# A nanobody on the surface of Hsp15

The nanobody in this study covered a patch on the ribosome-associated heat shock protein Hsp15 from Sphingomonas, made of a proline-rich loop, a short helix and the strand that follows. Alanines and prolines offered shallow nonpolar footholds among charged side chains.

Target sequence: MAEATMRLDRFLWFARLAKTRTVAQELAATGRLRCDGRLVEKAAAAIRVGNVLTFAAHGRVRTVRVDALPPRRGPAPEARACYTDLTVGTEAPQVANVSQQDPID

Starting nanobody: QVQLVETGGGLVQPGGSLRLSCTASGFTFSDAIMTWYRQAPGKQRELVAVIKPRTGKPNYTDSVRGRFTISRDNTKNMVYLQMNSLKPEDTAVYYCNVITSDSWGQGTQVTVSS

In silico complex, binder last:
């Protein structure tokens, strides 16, 4: 059977990695996010458990591994359980094509 | 199909403790993010705690942090909620679930009253 997937923009919104639905769509569509090292340029790009997402927020690079595909934008503790934060370093941003945004985390 | 059976509820005085148990079936438990929710009369169901499958890392809503402990036993397909320092506002029906399901069991009543 095919692996379960969901839209990248929906995942960012449901997992509270983006503060608004609009920010989630922009992250997914404007060349500001990599999935497993490949640049993503479509908001509807399919993602699945195990994918590693790298993106810029607030001038910092974040890296998360998808642990579950949330069925809704749930409470923050539930949303946080859907990924593992792999981010390292807190210095100047190491990103391409970034704009400032306010991540939920 | 997802089946969830909660037990361990009861009547307890403020400051007391209870341990809830949840038996789960119908999905691969060892890969599942498990939750406890509660619903007080006239209120919407609210998250209490969540626990990751592989690391077992817990998280909690602020109102119970430091008082409640979620745990799991993958060999028995069970999730637990240890509730300490209980307050009257913890009175509710408690439900366990898997994060991907919108089907709920009957829950178990916890009543904190003097």
């Amino acid at each position: 059977m095919a692996e379960a997937t969901m839209r990248l923009d929906r995942f960012l919104w449901f997992a509270r990695l983006a503060k608004t639905r609009t920010v989630a769509q922009e992250l997914a569509a404007t060349g500001r996010l990599r999935c497993d090292g490949r640049l993503v340029e479509k908001a509807a790009a399919a993602i699945r458990v195990g994918n590693v997402l790298t993106f810029a927020a607030h001038g910092r690079v974040r890296t998360v591994r998808v642990d579950a595909l949330p069925p809704r934008r749930g409470p923050a503790p539930e949303a946080r359980a859907c990924y593992t934060d792999l981010t390292v370093g807190t210095e100047a941003p190491q990103v391409a094509n970034v704009s400032q945004q306010d991540p939920i985390d | 199909q997802v089946q969830l059976v909660e037990t361990g509820g009861g009547l307890v005085q403020p400051g007391g403790s209870l341990r809830l148990s949840c038996t789960a079936s119908g999905f691969t438990f060892s890969d599942a993010i498990m939750t406890w929710y509660r619903q007080a009369p006239g209120k919407q169901r609210e998250l209490v705690a969540v626990i990751k499958p592989r690391t077992g890392k817990p998280n909690y809503t602020d109102s119970v942090r430091g008082r409640f402990t979620i745990s799991r036993d993958n060999t028995k397909n069970m999730v637990y909620l240890q509730m300490n320092s209980l307050k009257p506002e913890d009175t509710a029906v408690y439900y366990c679930n898997v994060i991907t399901s919108d089907s709920w069991g009957q829950g178990t009543q916890v009543t904190v009253s003097s």

Residues are numbered sequentially along each chain, without an antibody numbering scheme. On the target, the loop ran from Asp67 past Arg72, the helix included Pro77, Glu78 and Arg80 through Cys82, and the strand held Tyr83 and Thr84. The binder met this surface with all three complementarity-determining regions (CDRs) and with framework residues Tyr37 and Leu47.

All structures were computed, and whether a change helped or hurt binding was a prediction that no experiment checked. In each round, a script made replacements in the parent, the best binder so far, and the variant was compared with it.

## Round 1: Positions 33, 54 and 99

The binder received leucine in place of both Ile33 and Arg54, and tyrosine in place of Ile99. Ile33 (CDR1) had rested on the target's Ala68, Ala81 and Cys82, Arg54 (CDR2) had grazed its Asp67, and Ile99 (CDR3) had lain against its Glu78. The variant scored far below the parent. No reliable pose emerged, and no single replacement could be blamed.

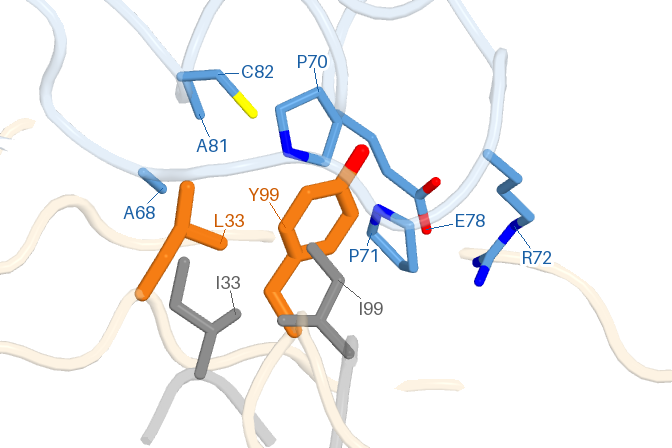
Tyrosine for Ile99 and leucine for Ile33 near target Ala68, Glu78 and Ala81, with old side chains gray, new ones orange and target residues blue. In every panel, a dashed line is a polar contact in that particular model; a bond that most other predictions lack is treated as absent in the text.

## Round 2: Positions 35, 50 and 99

Alanine stood in place of Thr35 and Val50, and valine in place of Ile99. Thr35 (CDR1) had brushed the target's Glu78 beside Ile99, while Val50 (CDR2) had covered target Pro77 and Ala81. This set was expected to reduce affinity greatly. Its placement was uncertain; three smaller side chains may have left too little surface against the helix.

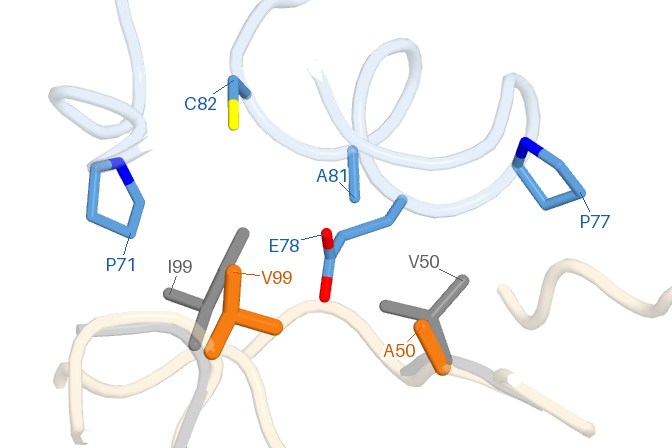
Valine for Ile99 and alanine for Val50, overlaid on the parent's pose near target Pro77, Glu78 and Ala81.

## Round 3: Positions 50, 99 and 100

This variant carried proline in place of Val50, leucine in place of Ile99 and glutamate in place of Thr100. The first two had contacted the target helix, and Thr100 (CDR3) had skimmed target Leu69 and Pro71. By the score it was much inferior, and it found no dependable pose. Proline lacks a backbone amide hydrogen and may have disturbed the binder's strand, although its effect was not isolated.

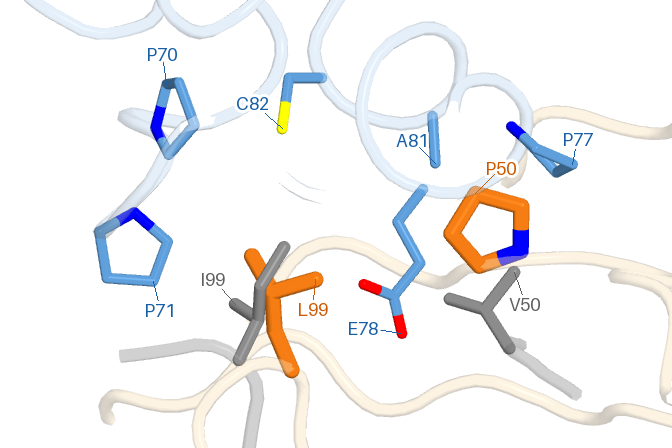
Leucine for Ile99 and proline for Val50 near target Pro71, Pro77, Glu78 and Ala81.

## Round 4: Positions 50, 52 and 59

Phenylalanine went in place of Val50, and tyrosine in place of Lys52 and Asn59, all in CDR2. Val50 and Asn59 had both touched the target's Pro77. Lys52 had formed a salt bridge with target Asp67, leaned on Ala81, and hydrogen-bonded to Thr84 and the Tyr83 backbone. The result fell far below the parent in score. The complex could not be modelled with confidence, perhaps because three rings crowded the helix while a charge pair was lost.

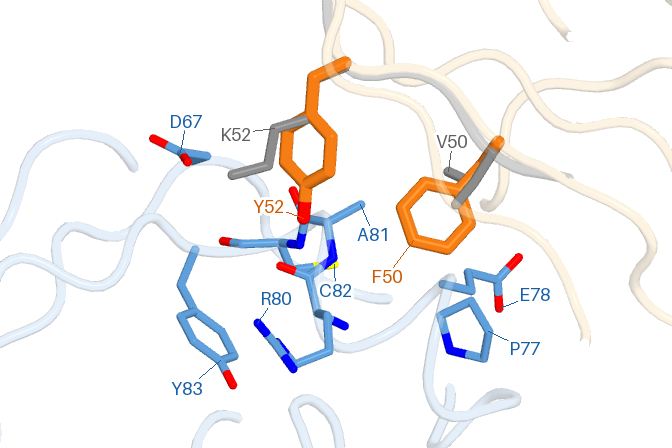
Tyrosine for Lys52 and phenylalanine for Val50, overlaid on the parent's pose near target Asp67, Pro77 and Ala81.

## Round 5: Position 52

Isoleucine in place of Lys52 came alone, at the residue that had linked the target's Asp67, Tyr83 and Thr84. It was expected to reduce affinity. Ile52 made only packing contacts, with target Asp67, Ala68 and Ala81, and the binder shifted, so that its Ile33 left Ala81 and its Val50 left Pro77. The binder's Lys57 took over the salt bridge and the bond to the Tyr83 backbone. This suggested that the site favored an amino group, and that supplying one from elsewhere cost packing.

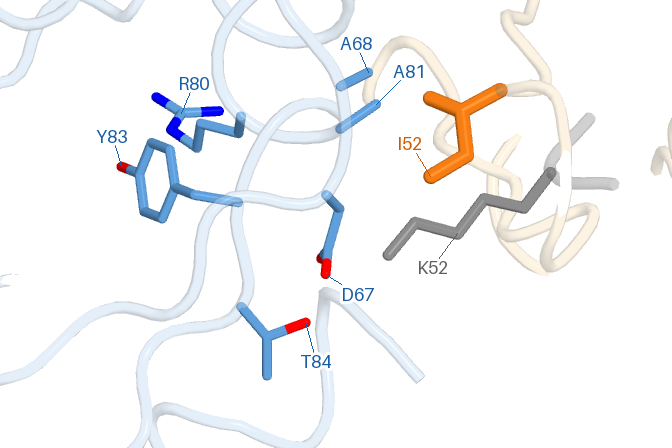
Isoleucine for Lys52 among target Asp67, Ala68, Ala81, Tyr83 and Thr84.

## Round 6: Positions 52, 54 and 59

Glutamine was put in place of Lys52, alanine in place of Arg54 and leucine in place of Asn59. The two basic residues had faced the target's Asp67, and Asn59 its Pro77. The combination proved far inferior by the score and yielded no trustworthy pose. Glutamine can donate hydrogen bonds, but Asp67 probably missed its positive partners.

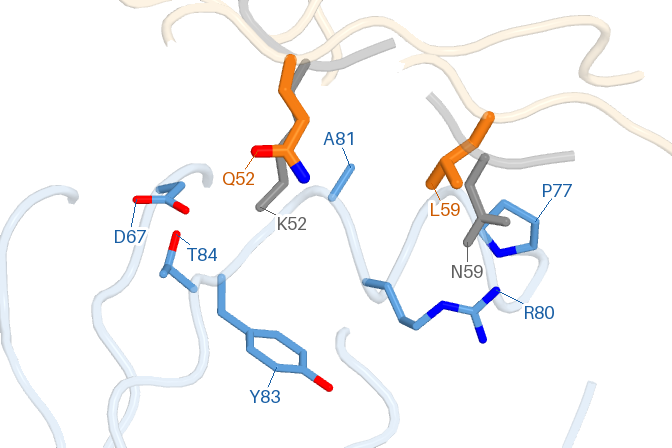
Glutamine for Lys52 and leucine for Asn59 near target Asp67, Pro77 and Thr84.

## Round 7: Positions 33, 52 and 54

The replacements were threonine in place of Ile33, aspartate in place of Lys52 and tyrosine in place of Arg54. Ile33 had covered the target's Ala68, Ala81 and Cys82, and the other two had approached its Asp67. A large reduction in affinity was expected. The binding geometry was unresolved, with repulsion between the new aspartate and Asp67 one plausible contributor.

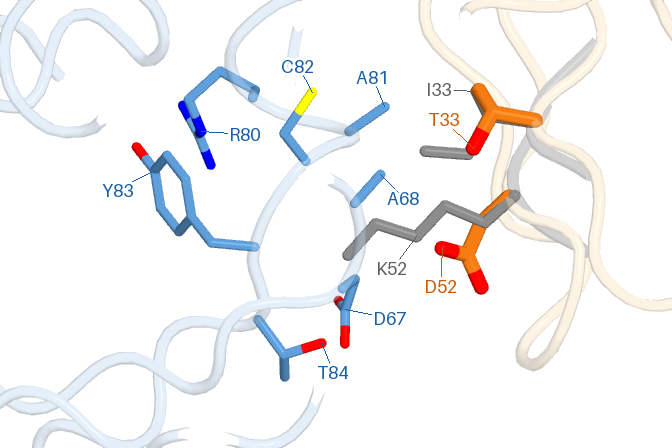
Aspartate for Lys52 and threonine for Ile33, overlaid on the parent's pose near target Asp67, Ala68 and Ala81.

## Round 8: Positions 33, 50 and 52

Here the binder had phenylalanine in place of Ile33, proline in place of Val50 and glycine in place of Lys52. All three old side chains had converged on the target's Ala81. The variant scored well below the parent by a wide margin and had no convincing pose. Altering the whole cluster presumably disrupted both packing and polar bonds.

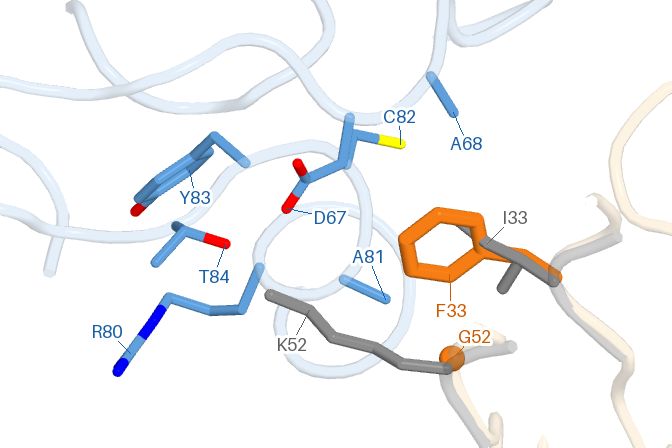
Phenylalanine for Ile33 and glycine for Lys52, overlaid on the parent's pose near target Asp67, Ala81 and Cys82.

## Round 9: Position 35

Arginine in place of Thr35 altered a residue that had only just reached the target's Glu78. By the score, this was inferior to the parent. Arg35 packed against Glu78 and formed a salt bridge with it, but also came close to target Arg72, while the binder's Lys52 now lay near target Arg80. The two like-charge encounters probably outweighed the new pair.

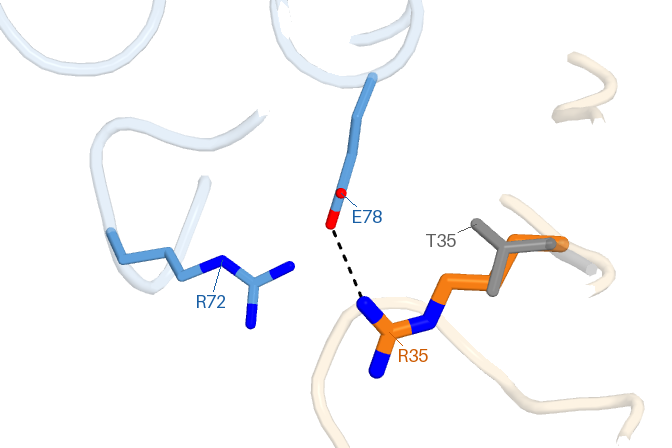
Arginine for Thr35 beside target Arg72 and Glu78.

## Round 10: Position 33

The sole replacement was methionine in place of Ile33, which had sat on the target's Ala68, Ala81 and Cys82. It was expected to reduce affinity sharply, and the binder no longer settled into a credible pose. Since both residues are nonpolar, shape seemed to matter: a long, flexible chain may fit this shallow patch less well than a compact, branched one.

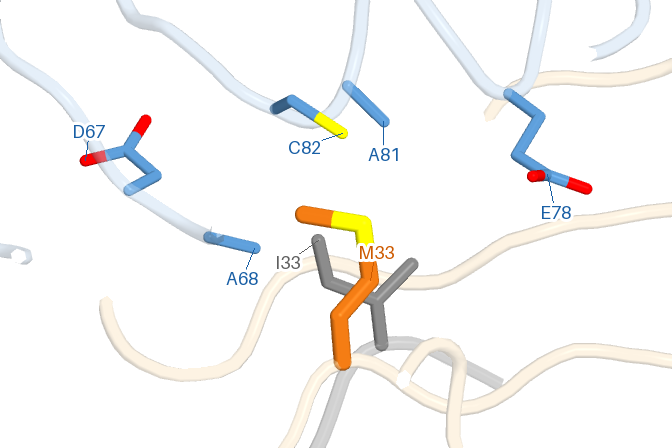
Methionine for Ile33 near target Ala68, Ala81 and Cys82.

## Round 11: Positions 33, 50 and 54

Valine went in place of Ile33, tryptophan in place of Val50 and asparagine in place of Arg54. The first two had shared the target's Ala81, and Arg54 had lightly touched its Asp67. The score put this variant far below the parent.

Trp50 still reached target Pro77 and Ala81, but the pose moved. Val33 now met target Asp67, and Asn54 made no lasting contact. The binder's Tyr37 lost its hydrogen bond to Arg72, its Leu47 left Pro75, and its Lys52 traded packing on Ala81 for Asp67. The bulky indole may have levered the framework away, though it was not tested alone.

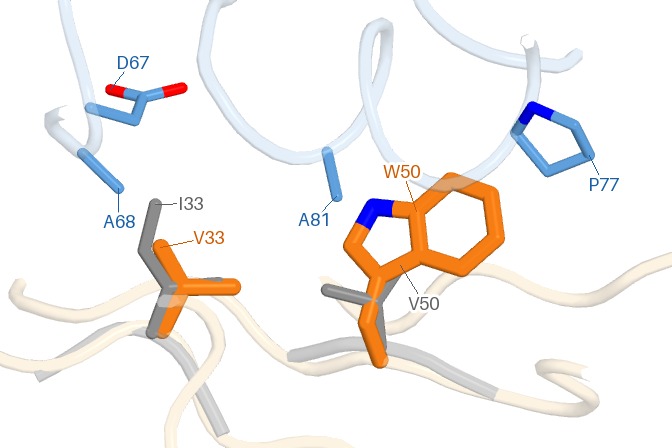
Valine for Ile33 and tryptophan for Val50 near target Asp67, Pro77 and Ala81, with the parent overlaid on the new pose.

## Round 12: Positions 52, 53 and 54

CDR2 received glutamine in place of Lys52, serine in place of Pro53 and lysine in place of Arg54. Lys52 had paired with the target's Asp67, Arg54 had grazed it, and Pro53 had made no consistent contact. The variant was greatly inferior by the score, with its orientation left in doubt. A lysine two positions along apparently could not stand in for Lys52, and losing proline may also have loosened the loop.

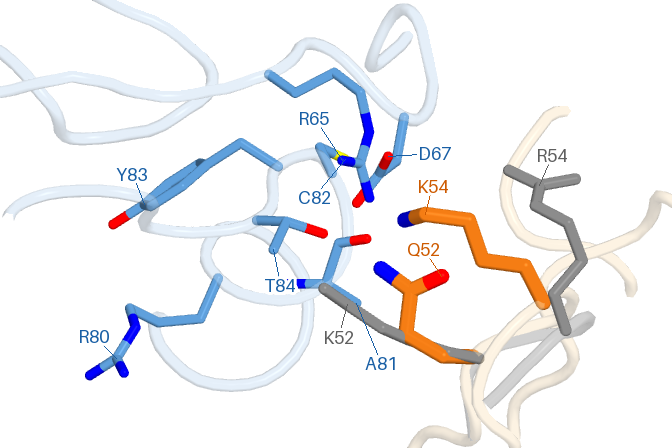
Glutamine for Lys52 and lysine for Arg54, overlaid on the parent's pose near target Arg65, Asp67 and Thr84.

## Round 13: Positions 33, 99 and 102

The binder received valine in place of Ile33, leucine in place of Ile99 and asparagine in place of Asp102. Ile33 had touched the target's Ala68, Ala81 and Cys82, and Ile99 its Glu78; Asp102 (CDR3) had no regular partner. Together they were expected to enhance affinity, and all three passed into the new parent.

Val33 kept Ala68 and Ala81, Leu99 spanned Glu78 and target Pro71, and Asn102 stayed clear of the target. The binder's Arg54 came near the like-charged target Arg65. Leucine's added contact may have helped, but the credit could not be divided. Val33 and Leu99 had each appeared in a poorly scoring variant, showing how companions can obscure a replacement's effect.

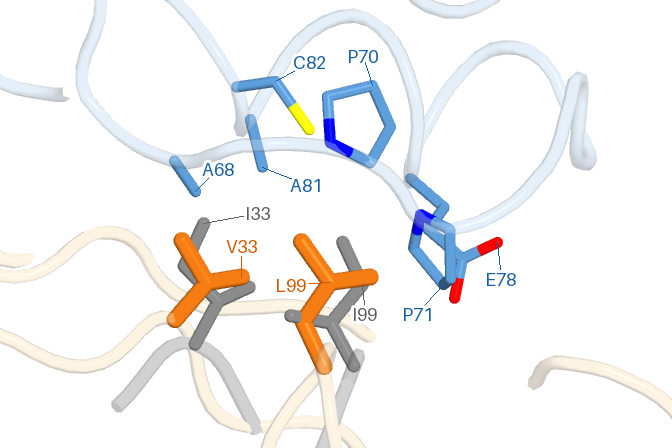
Leucine for Ile99 and valine for Ile33 near target Ala68, Pro71, Glu78 and Ala81.

## Round 14: Positions 33, 50 and 54

Asparagine stood in place of Val33, alanine in place of Val50 and lysine in place of Arg54. The valines had flanked the target's Ala81, and in this parent Arg54 had formed a salt bridge with target Asp67, near Arg65. The variant scored far below its parent, and no firm pose was obtained. Thinner nonpolar cover over the helix was a possible cause.

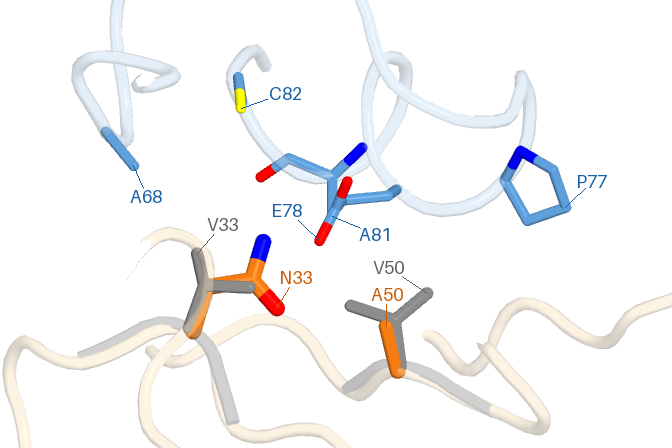
Asparagine for Val33 and alanine for Val50, overlaid on the parent's pose near target Ala68, Pro77 and Ala81.

## Round 15: Position 59

Aspartate in place of Asn59 changed a residue that had rested on the target's Pro77. The variant was superior by the score and became the parent. Asp59 kept that contact and added a salt bridge with target Arg80, although the binder's own Arg65 also came near Arg80. The gain most likely came from supplying a complementary charge with almost no change in shape.

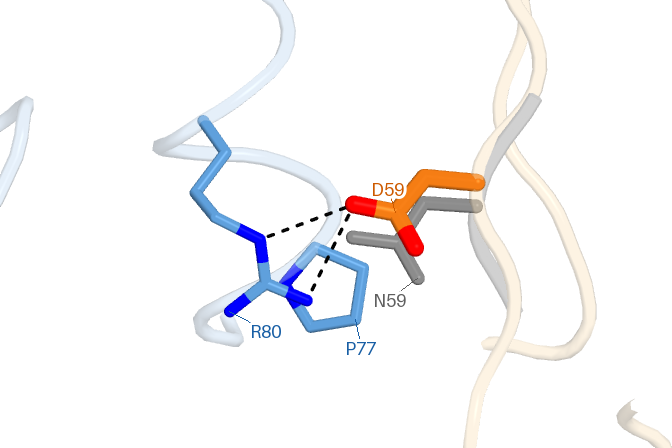
Aspartate for Asn59 beside target Pro77 and Arg80.

## Round 16: Positions 33, 53 and 100

Proline went in place of Val33, and isoleucine in place of Pro53 and Thr100. In this parent, all had made only light contacts with the target: Val33 with Ala68 and Ala81, Pro53 with Asp67, and Thr100 with Leu69 and Pro71. The set was expected to reduce affinity substantially. Pro33 lay against both alanines, Ile53 had no stable partner, and Ile100 brushed target Ala68 and Leu69. These contacts did not explain the loss.

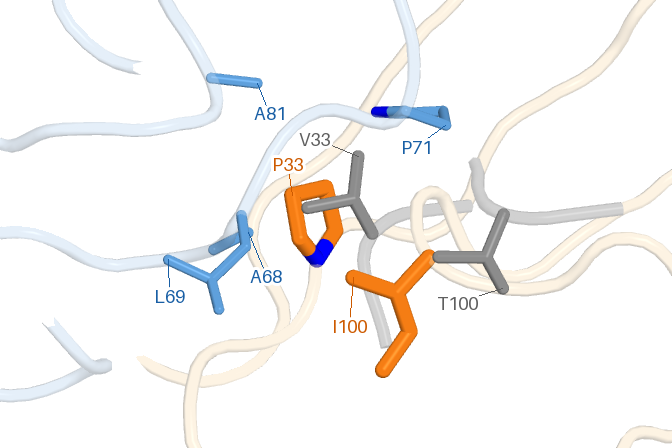
Proline for Val33 and isoleucine for Thr100 near target Ala68, Leu69, Pro71 and Ala81.

## Round 17: Position 99

Histidine was put in place of Leu99, which had spanned the target's Pro71 and Glu78. It scored below the parent. His99 touched the same two residues, so the contacts alone gave no reason; a flat, polar ring may have suited them less well than an aliphatic chain.

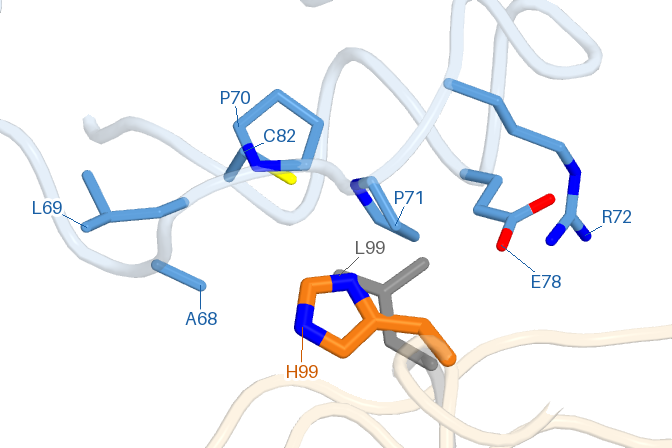
Histidine for Leu99 near target Pro71, Arg72 and Glu78.

## What this surface asks of a binder

The best design came from round 15 and carried Val33, Asp59, Leu99 and Asn102. It scored far above the starting nanobody, and its interface was predicted with confidence.

Final nanobody: QVQLVETGGGLVQPGGSLRLSCTASGFTFSDAVMTWYRQAPGKQRELVAVIKPRTGKPDYTDSVRGRFTISRDNTKNMVYLQMNSLKPEDTAVYYCNVLTSNSWGQGTQVTVSS

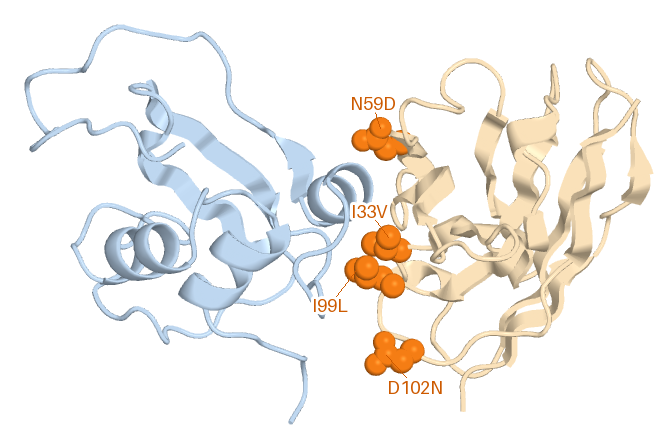
The whole final complex, with the target pale blue, the binder pale orange and side chains that differ from the start as orange spheres.

The predictions favored two charged anchors on the binder: Lys52, pairing with target Asp67 and hydrogen-bonding to Thr84 and the Tyr83 backbone, and Asp59, pairing with target Arg80. They also favored aliphatic side chains of modest size: valine or isoleucine at 33 by the target's Ala68 and Ala81, valine at 50 on its helix, and leucine at 99 across its Pro71 and Glu78. Framework Tyr37 bonded to target Arg72 and Glu78, and Leu47 covered Pro75, Pro77 and Glu78, though neither was varied.

Single replacements argued against giving up Lys52 for a nonpolar residue, and against methionine at 33, histidine at 99, or arginine at 35, close to target Arg72. Every change at 50, larger or smaller, accompanied a steep predicted loss, but always alongside other replacements. Overall, the models favored preserving the close fit and adding charge where its opposite lay within reach.